The target is thioredoxin from Mycoplasmopsis pulmonis.

Target sequence: METLLWKDAREKIKKGVNFVEFAAPWCPDCVMMKPVIEQVEQEIKNLNLPVNFYHVNADESGMFRKADAEVAVLRIPTHYIVKDGKQVFIGYEYFPKHILVEKIKELFK

Starting minibinder sequence: GPDYVGMSEEELAALSREEQEEAMRAFYKEEGVDPEKVEALLAEMPDEVLVKFMRAIRRHLRRLRAQ

Folding the sequences together gives this model.
Amino acid sequence: METLLWKDAREKIKKGVNFVEFAAPWCPDCVMMKPVIEQVEQEIKNLNLPVNFYHVNADESGMFRKADAEVAVLRIPTHYIVKDGKQVFIGYEYFPKHILVEKIKELFK
Amino acid sequence: GPDYVGMSEEELAALSREEQEEAMRAFYKEEGVDPEKVEALLAEMPDEVLVKFMRAIRRHLRRLRAQ
């Protein structure tokens, strides 16, 4: 999973299907979810689905807890799925691997 | 396994480190995470972080029960 500054990620997600994880190293829930998100990435890759996975530091993004920001990063980790620049899913904190995988798979049916 | 959904904050905080580690192992096993990675995480994890993991597990299970 590639780590990007938000300014770079916001340009890359304008095309295709993208999964962006907003997290911070001081966030215990983020540390615990990291292996789960890595497993999601691996399973999507094993399915040969063309999805990009990016990690963005929530503090660096300037959007953490900002109600009027372009992405609602209200709690972390934030699981943000975007297709061709359009939000299709946003989730917070814990999500089971299979739920995140199913959310992604739905975009290719 | 223990009924984390019904545990109070005090009961959760009273779990031994060993009990908390077993809960974490069970969680990651269900998620399909490599046990070797889990042991590496546990080896570096402070007690206060593991307690937050237990709160996250309880929150997750409560969310499932509410559905």

Every structure and outcome here is a computational prediction, with nothing measured in a laboratory.

## Variant 1: valine at 28

With the starting design as our reference, what is the binding outcome of p.Tyr28Val, in the binder's second helix?

Prediction: A reduction. Tyr28 hydrogen-bonds to the backbone of target Met32 and rests against target Pro35 and Val36. The variant cannot be placed reliably, but valine has neither the hydroxyl nor the reach of tyrosine, which may explain the loss.

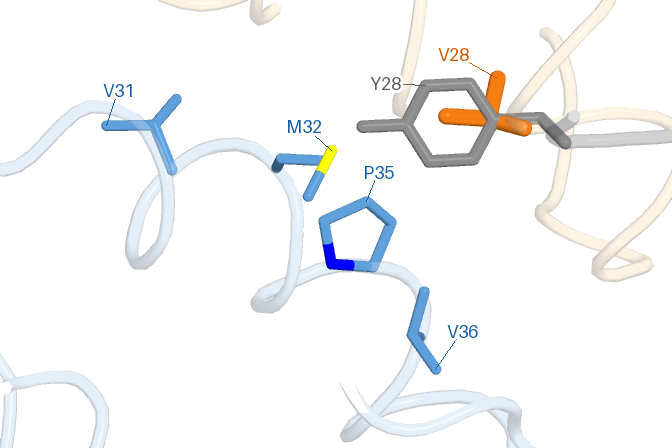
The p.Tyr28Val site, with the old side chain in gray, the new one in orange, and target Val31, Met32, Pro35 and Val36 in blue. Only one of the repeated predictions is pictured each time, with dashes for its possible hydrogen bonds; the text goes by what most predictions agree on, which may be fewer bonds.

## Variant 2: valine at 31

Does p.Glu31Val, a turn further along that helix, gain or lose affinity?

Prediction: It loses affinity. Glu31 touches target Val36 and hydrogen-bonds to the backbone of target Lys97. The new contacts are uncertain, though a valine side chain cannot accept that bond.

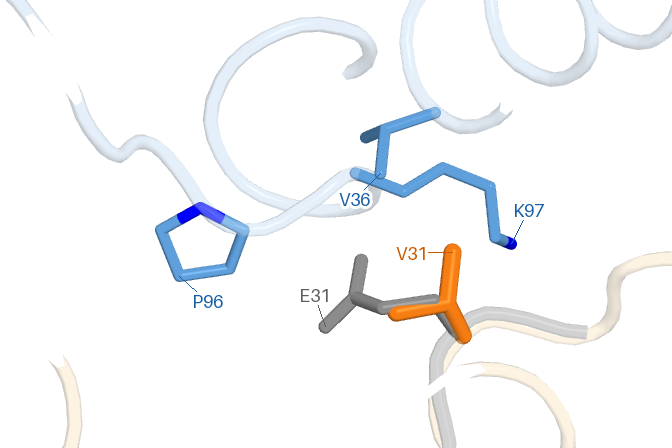
The p.Glu31Val site beside target Val36, Pro96 and Lys97.

## Variant 3: phenylalanine at 31

Is p.Glu31Phe expected to bind the target more strongly?

Prediction: No, it appears to bind more weakly. A ring offers more nonpolar surface for target Val36, yet no dependable arrangement emerges. Like valine, phenylalanine lacks an acceptor for the backbone of target Lys97, a possible shared cause.

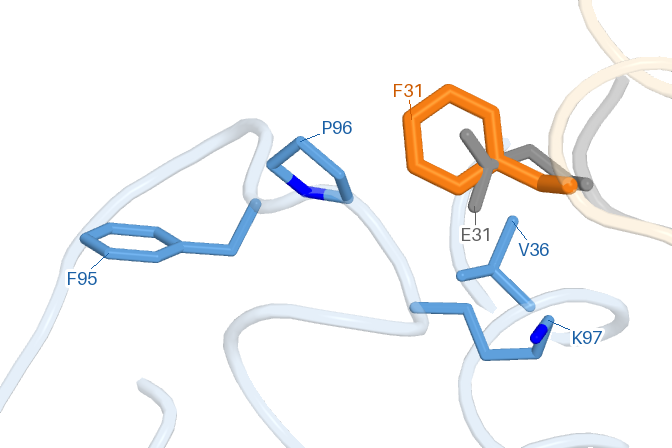
The p.Glu31Phe variant overlaid on the reference, near target Val36, Phe95, Pro96 and Lys97.

## Variant 4: tyrosine at 33

What happens to binding with p.Val33Tyr, in the loop after the binder's second helix?

Prediction: It declines. Val33 makes a compact nonpolar contact with target Pro35. Where tyrosine would settle is unclear, and its ring may be too bulky for this spot.

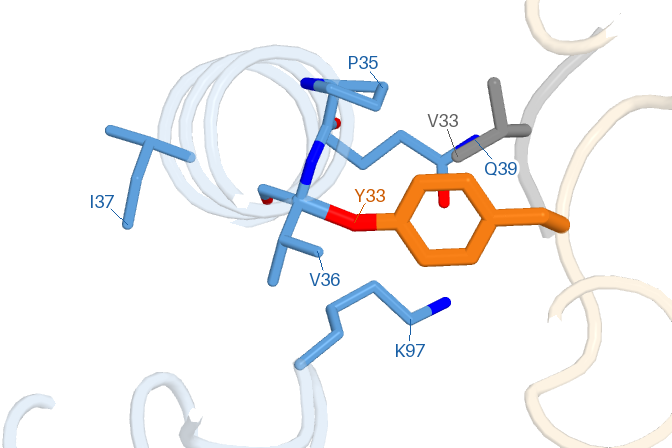
The p.Val33Tyr site with target Pro35, Val36, Ile37, Gln39 and Lys97.

## Variant 5: leucine at 28

Would you expect p.Tyr28Leu to gain or lose affinity?

Prediction: It loses affinity. Leucine could in principle cover target Pro35 and Val36, but it cannot reproduce tyrosine's hydrogen bond to target Met32. Without a trustworthy structure, we can only infer that hydrophobic character alone is insufficient.

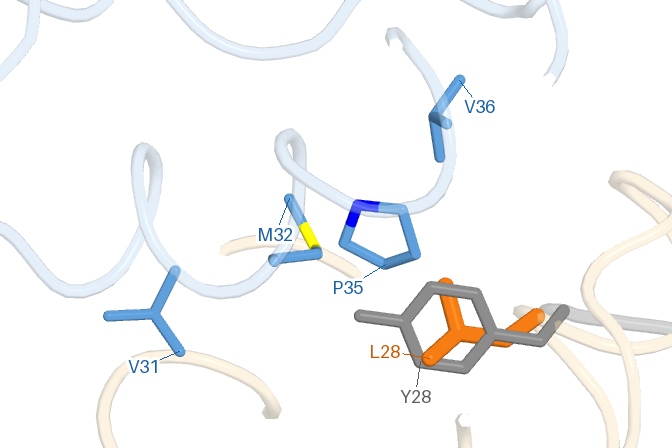
The p.Tyr28Leu site facing target Val31, Met32, Pro35 and Val36.

## Variant 6: methionine at 28

Is p.Tyr28Met predicted to strengthen binding?

Prediction: No, binding appears weaker. Methionine is long and flexible, but supplies neither the flat ring that lies on target Pro35 and Val36 nor the hydroxyl that reaches the target backbone. Its contacts are unresolved, so either absence could matter.

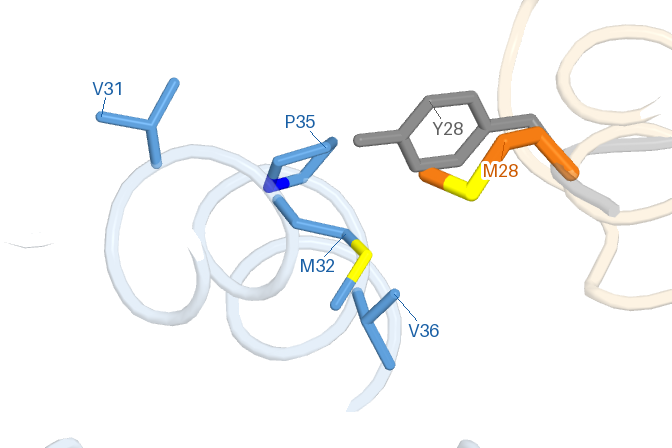
The p.Tyr28Met site with target Val31, Met32, Pro35 and Val36.

## Variant 7: glutamate at 33

What is the binding outcome of the loop replacement p.Val33Glu?

Prediction: A reduction. A charged side chain replaces the valine that sits on target Pro35. The resulting geometry is uncertain, but a carboxylate is plausibly a poor partner for proline's nonpolar ring.

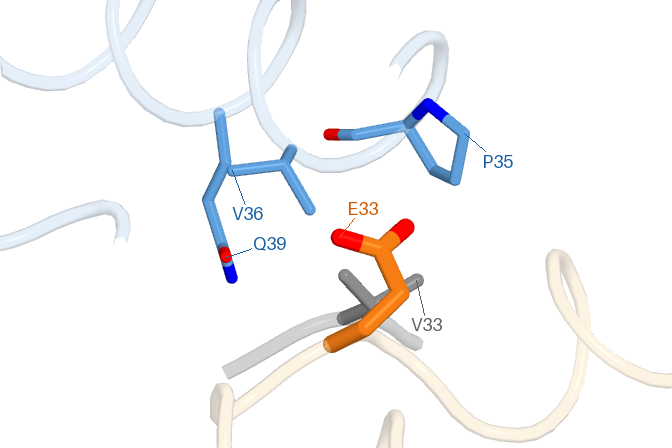
The p.Val33Glu site near target Pro35, Val36 and Gln39.

## Variant 8: alanine at 52

Does p.Lys52Ala, in the binder's fourth helix, raise or lower affinity?

Prediction: Neither; affinity is about the same. Lys52 leans on target Pro28, while alanine's placement is not established. Shortening the side chain costs little, suggesting that this contact is not decisive. The reference keeps lysine.

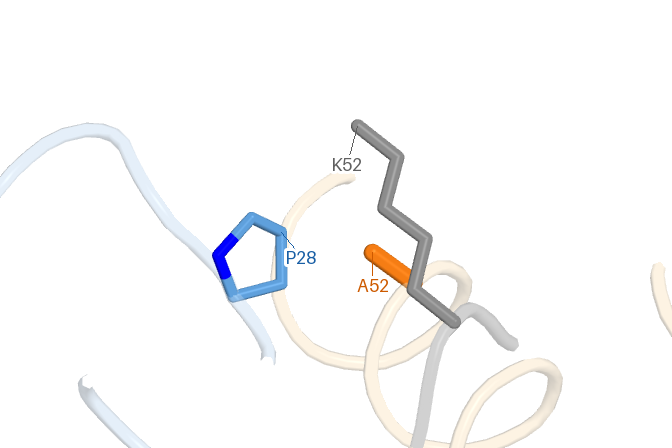
The p.Lys52Ala site beside target Pro28.

## Variant 9: lysine at 33

Should we expect tighter binding from p.Val33Lys?

Prediction: No, it appears to bind more weakly. Valine's contact with target Pro35 has no clearly modelled successor. Since glutamate also falls behind, length or polarity seems a likelier problem than the sign of the charge.

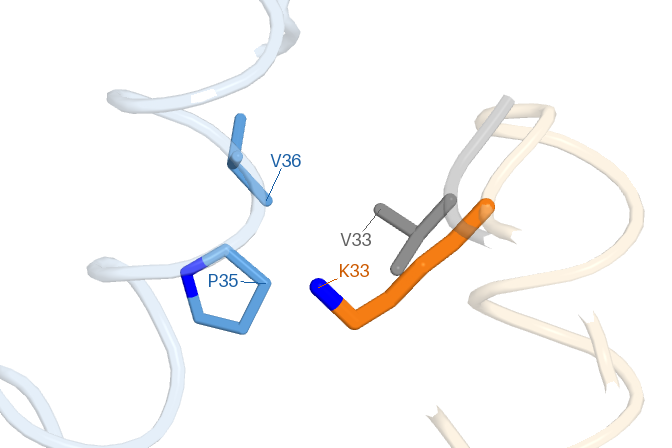
The p.Val33Lys variant overlaid on the reference, with target Pro35 and Val36.

## Variant 10: tryptophan at 33

How does binding respond to p.Val33Trp?

Prediction: It weakens. The largest aromatic side chain takes the place of a small branched one at target Pro35. Crowding would fit both this result and the tyrosine result, although the complex is too uncertain to demonstrate a clash.

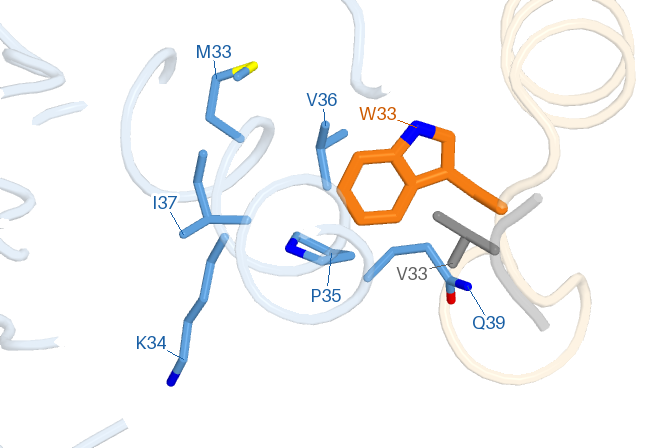
The p.Val33Trp variant overlaid on the reference, with target Met33 through Ile37 and Gln39.

## Variant 11: arginine at 31

Does the charge reversal p.Glu31Arg gain or lose affinity?

Prediction: Neither; affinity is essentially unchanged. Arginine cannot accept glutamate's hydrogen bond from target Lys97, so that bond alone cannot explain this position. Perhaps a long side chain with a polar tip suits it better than valine or phenylalanine does, but arginine's partners remain undetermined. Glu31 stays in the reference.

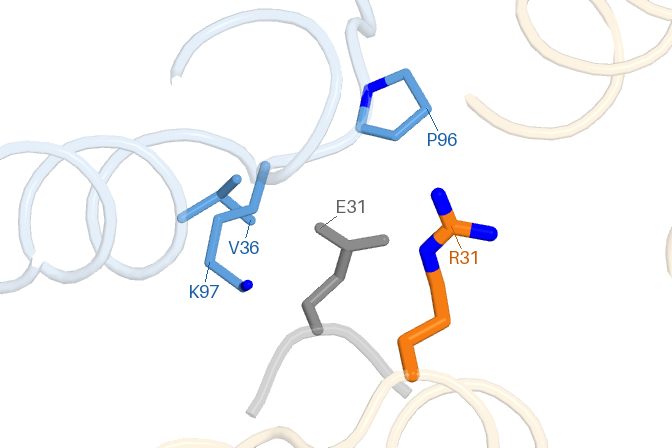
The p.Glu31Arg variant overlaid on the reference, near target Val36, Pro96 and Lys97.

## Variant 12: aspartate at 28

Is p.Tyr28Asp predicted to bind more strongly?

Prediction: No, it appears weaker. Aspartate is short and charged, an unlikely substitute for a ring against target Pro35 and Val36. No reliable structure confirms this, but the replacements at binder position 28 together suggest that tyrosine's combination of ring and hydroxyl matters.

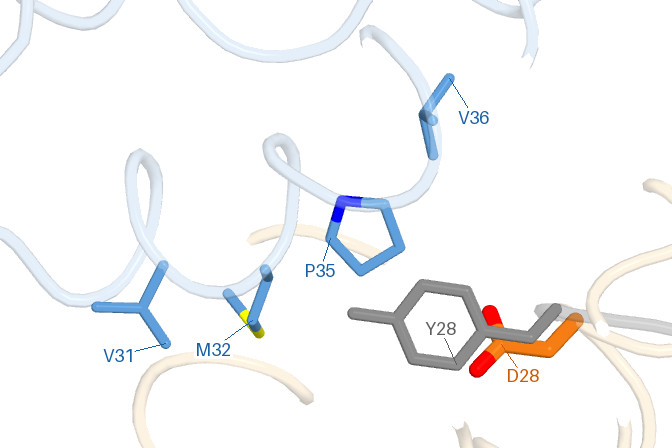
The p.Tyr28Asp variant overlaid on the reference, with target Val31, Met32, Pro35 and Val36.

## Variant 13: alanine at 32

What does p.Gly32Ala, in the binder's loop, do to binding?

Prediction: No meaningful shift. Gly32 only grazes target Gln39, and no contact can be assigned securely to alanine. The added methyl group seems to offer little, and the reference retains glycine.

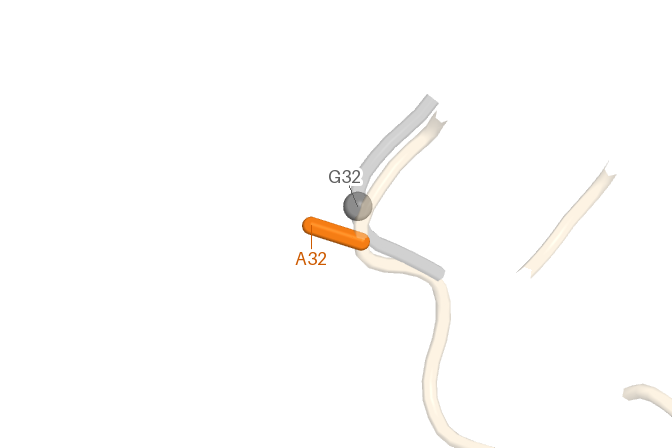
The p.Gly32Ala site, with no target residue near enough to draw.

## Variant 14: phenylalanine at 33

Does affinity rise or fall with p.Val33Phe?

Prediction: It falls. Whether the ring preserves valine's contact with target Pro35 cannot be determined. Phenylalanine has no polar group, so its agreement with tyrosine and tryptophan points toward size or shape as the difficulty.

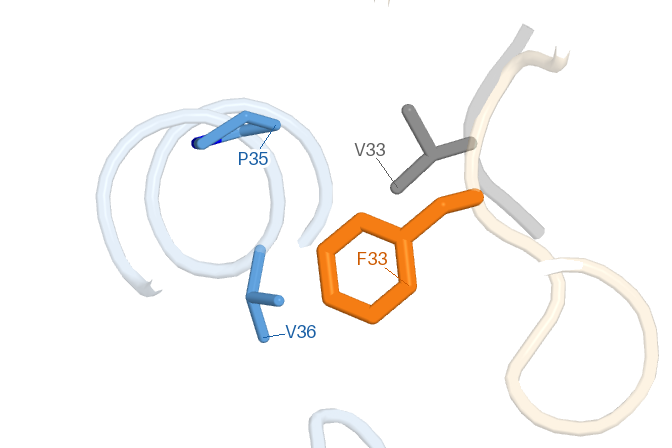
The p.Val33Phe variant overlaid on the reference, beside target Pro35 and Val36.

## Variant 15: leucine at 33

Is p.Val33Leu expected to hold the target more tightly?

Prediction: No, it appears comparable. Leucine's position is also in doubt, but it is chemically the closest to valine of these replacements. A modest aliphatic side chain seems to suit target Pro35. The starting design remains the reference.

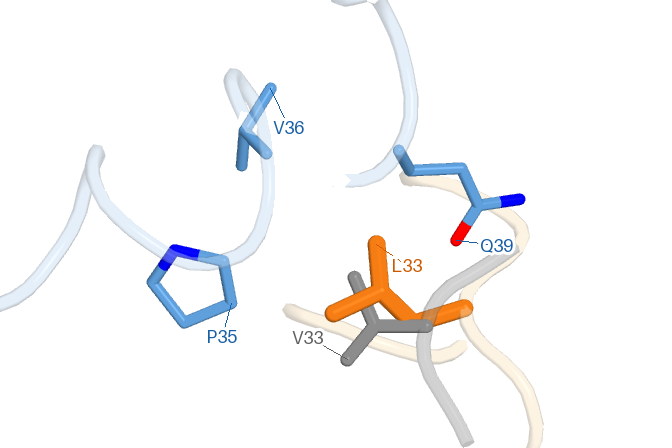
The p.Val33Leu site with target Pro35, Val36 and Gln39.

## Variant 16: leucine at 53

What is the binding outcome of p.Phe53Leu, in the binder's fourth helix?

Prediction: A large improvement. Phe53 contacts target Met32, whereas leucine fits against both Val31 and Met32 on the target helix. The smaller side chain may let the two surfaces settle together more comfortably.

The changes extend beyond this site. Binder Glu31 now meets target Tyr94, binder Val33 reaches target Val36, and the backbone of binder Asp34 hydrogen-bonds to target Gln39. Meanwhile, binder Phe27 leaves target Val36 and Tyr94, and binder Lys37 loses its salt bridge to target Glu38. The benefit may therefore come from a broader reseating of the binder. This variant becomes the reference.

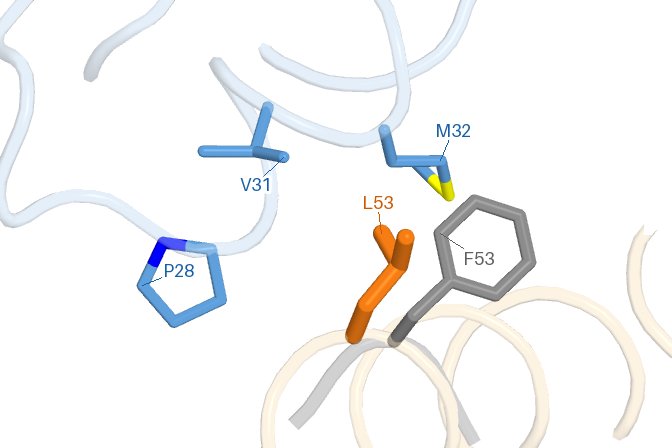
The p.Phe53Leu site with the two binders superimposed, beside target Pro28, Val31 and Met32.

## Variant 17: methionine at 49

With Leu53 in place, does p.Val49Met, a turn earlier in the same helix, gain or lose affinity?

Prediction: It gains affinity. Val49 has no consistent contact with the target, while the longer methionine reaches target Val31. Binder Leu53 also picks up target Pro28 as binder Ala56 lets go of it. Fuller coverage of this nonpolar patch probably accounts for the gain. The reference now carries both Met49 and Leu53.

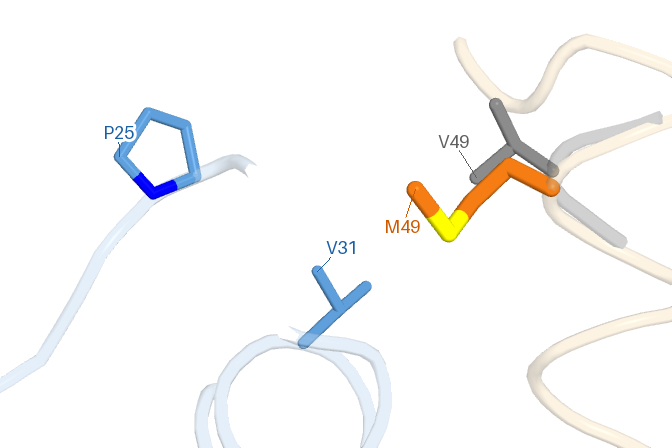
The p.Val49Met site near target Pro25 and Val31.

## Variant 18: leucine at 54

Is p.Met54Leu, also in the fourth helix, predicted to bind more strongly than this reference?

Prediction: No, it appears comparable. Neither methionine nor leucine maintains contact with the target here, which is consistent with a similar nonpolar side chain making little difference. The reference keeps Met54.

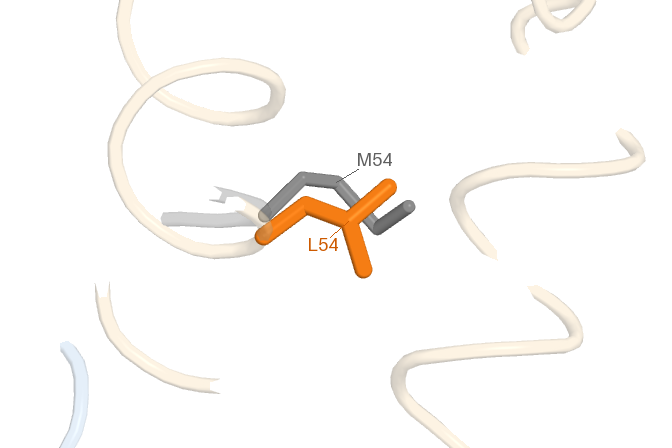
The p.Met54Leu site, with no target residue close enough to show.

## What does this target want?

The best design in the series is p.Val49Met/p.Phe53Leu, which is predicted to bind far better than the start and has a confidently modelled interface.

Final sequence: GPDYVGMSEEELAALSREEQEEAMRAFYKEEGVDPEKVEALLAEMPDEMLVKLMRAIRRHLRRLRAQ

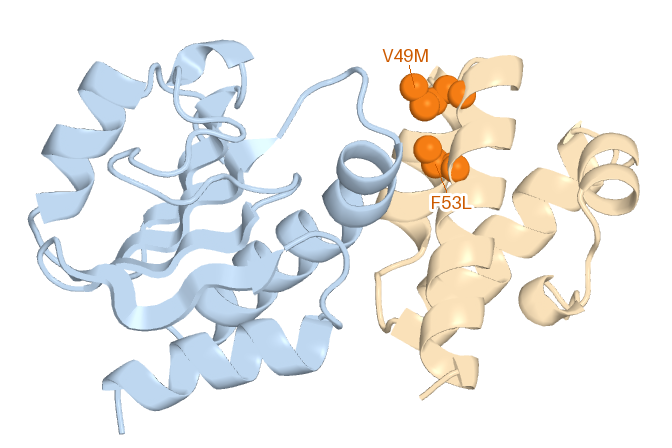
The whole complex, with the target in pale blue, the binder in pale orange, and the p.Val49Met/p.Phe53Leu side chains as orange spheres.

The predictions favor nonpolar side chains of suitable shape over target Pro28, Val31 and Met32. Leucine is strongly preferred to phenylalanine at binder position 53, and methionine at 49 adds reach. In the final model, Leu53 covers target Pro28 and Val31, while binder Phe27 and Ile57 meet target Met32.

Around target Pro35 and Val36, they favor a binder with tyrosine at 28, a long polar side chain such as glutamate at 31, and valine or leucine at 33. These preferences come from uncertain complexes built on the starting design, so their explanations are tentative.

Further contacts complete the modelled interface, although no variant tests them. Binder Asp34 and Lys37 hydrogen-bond to target Gln42, binder His60 rests on target Tyr94, and binder Arg59 and Arg63 form salt bridges with target Asp29 and Glu93, respectively.

In the binder, the predictions argue against giving up Tyr28, placing valine or phenylalanine at 31, or putting an aromatic or charged side chain at 33.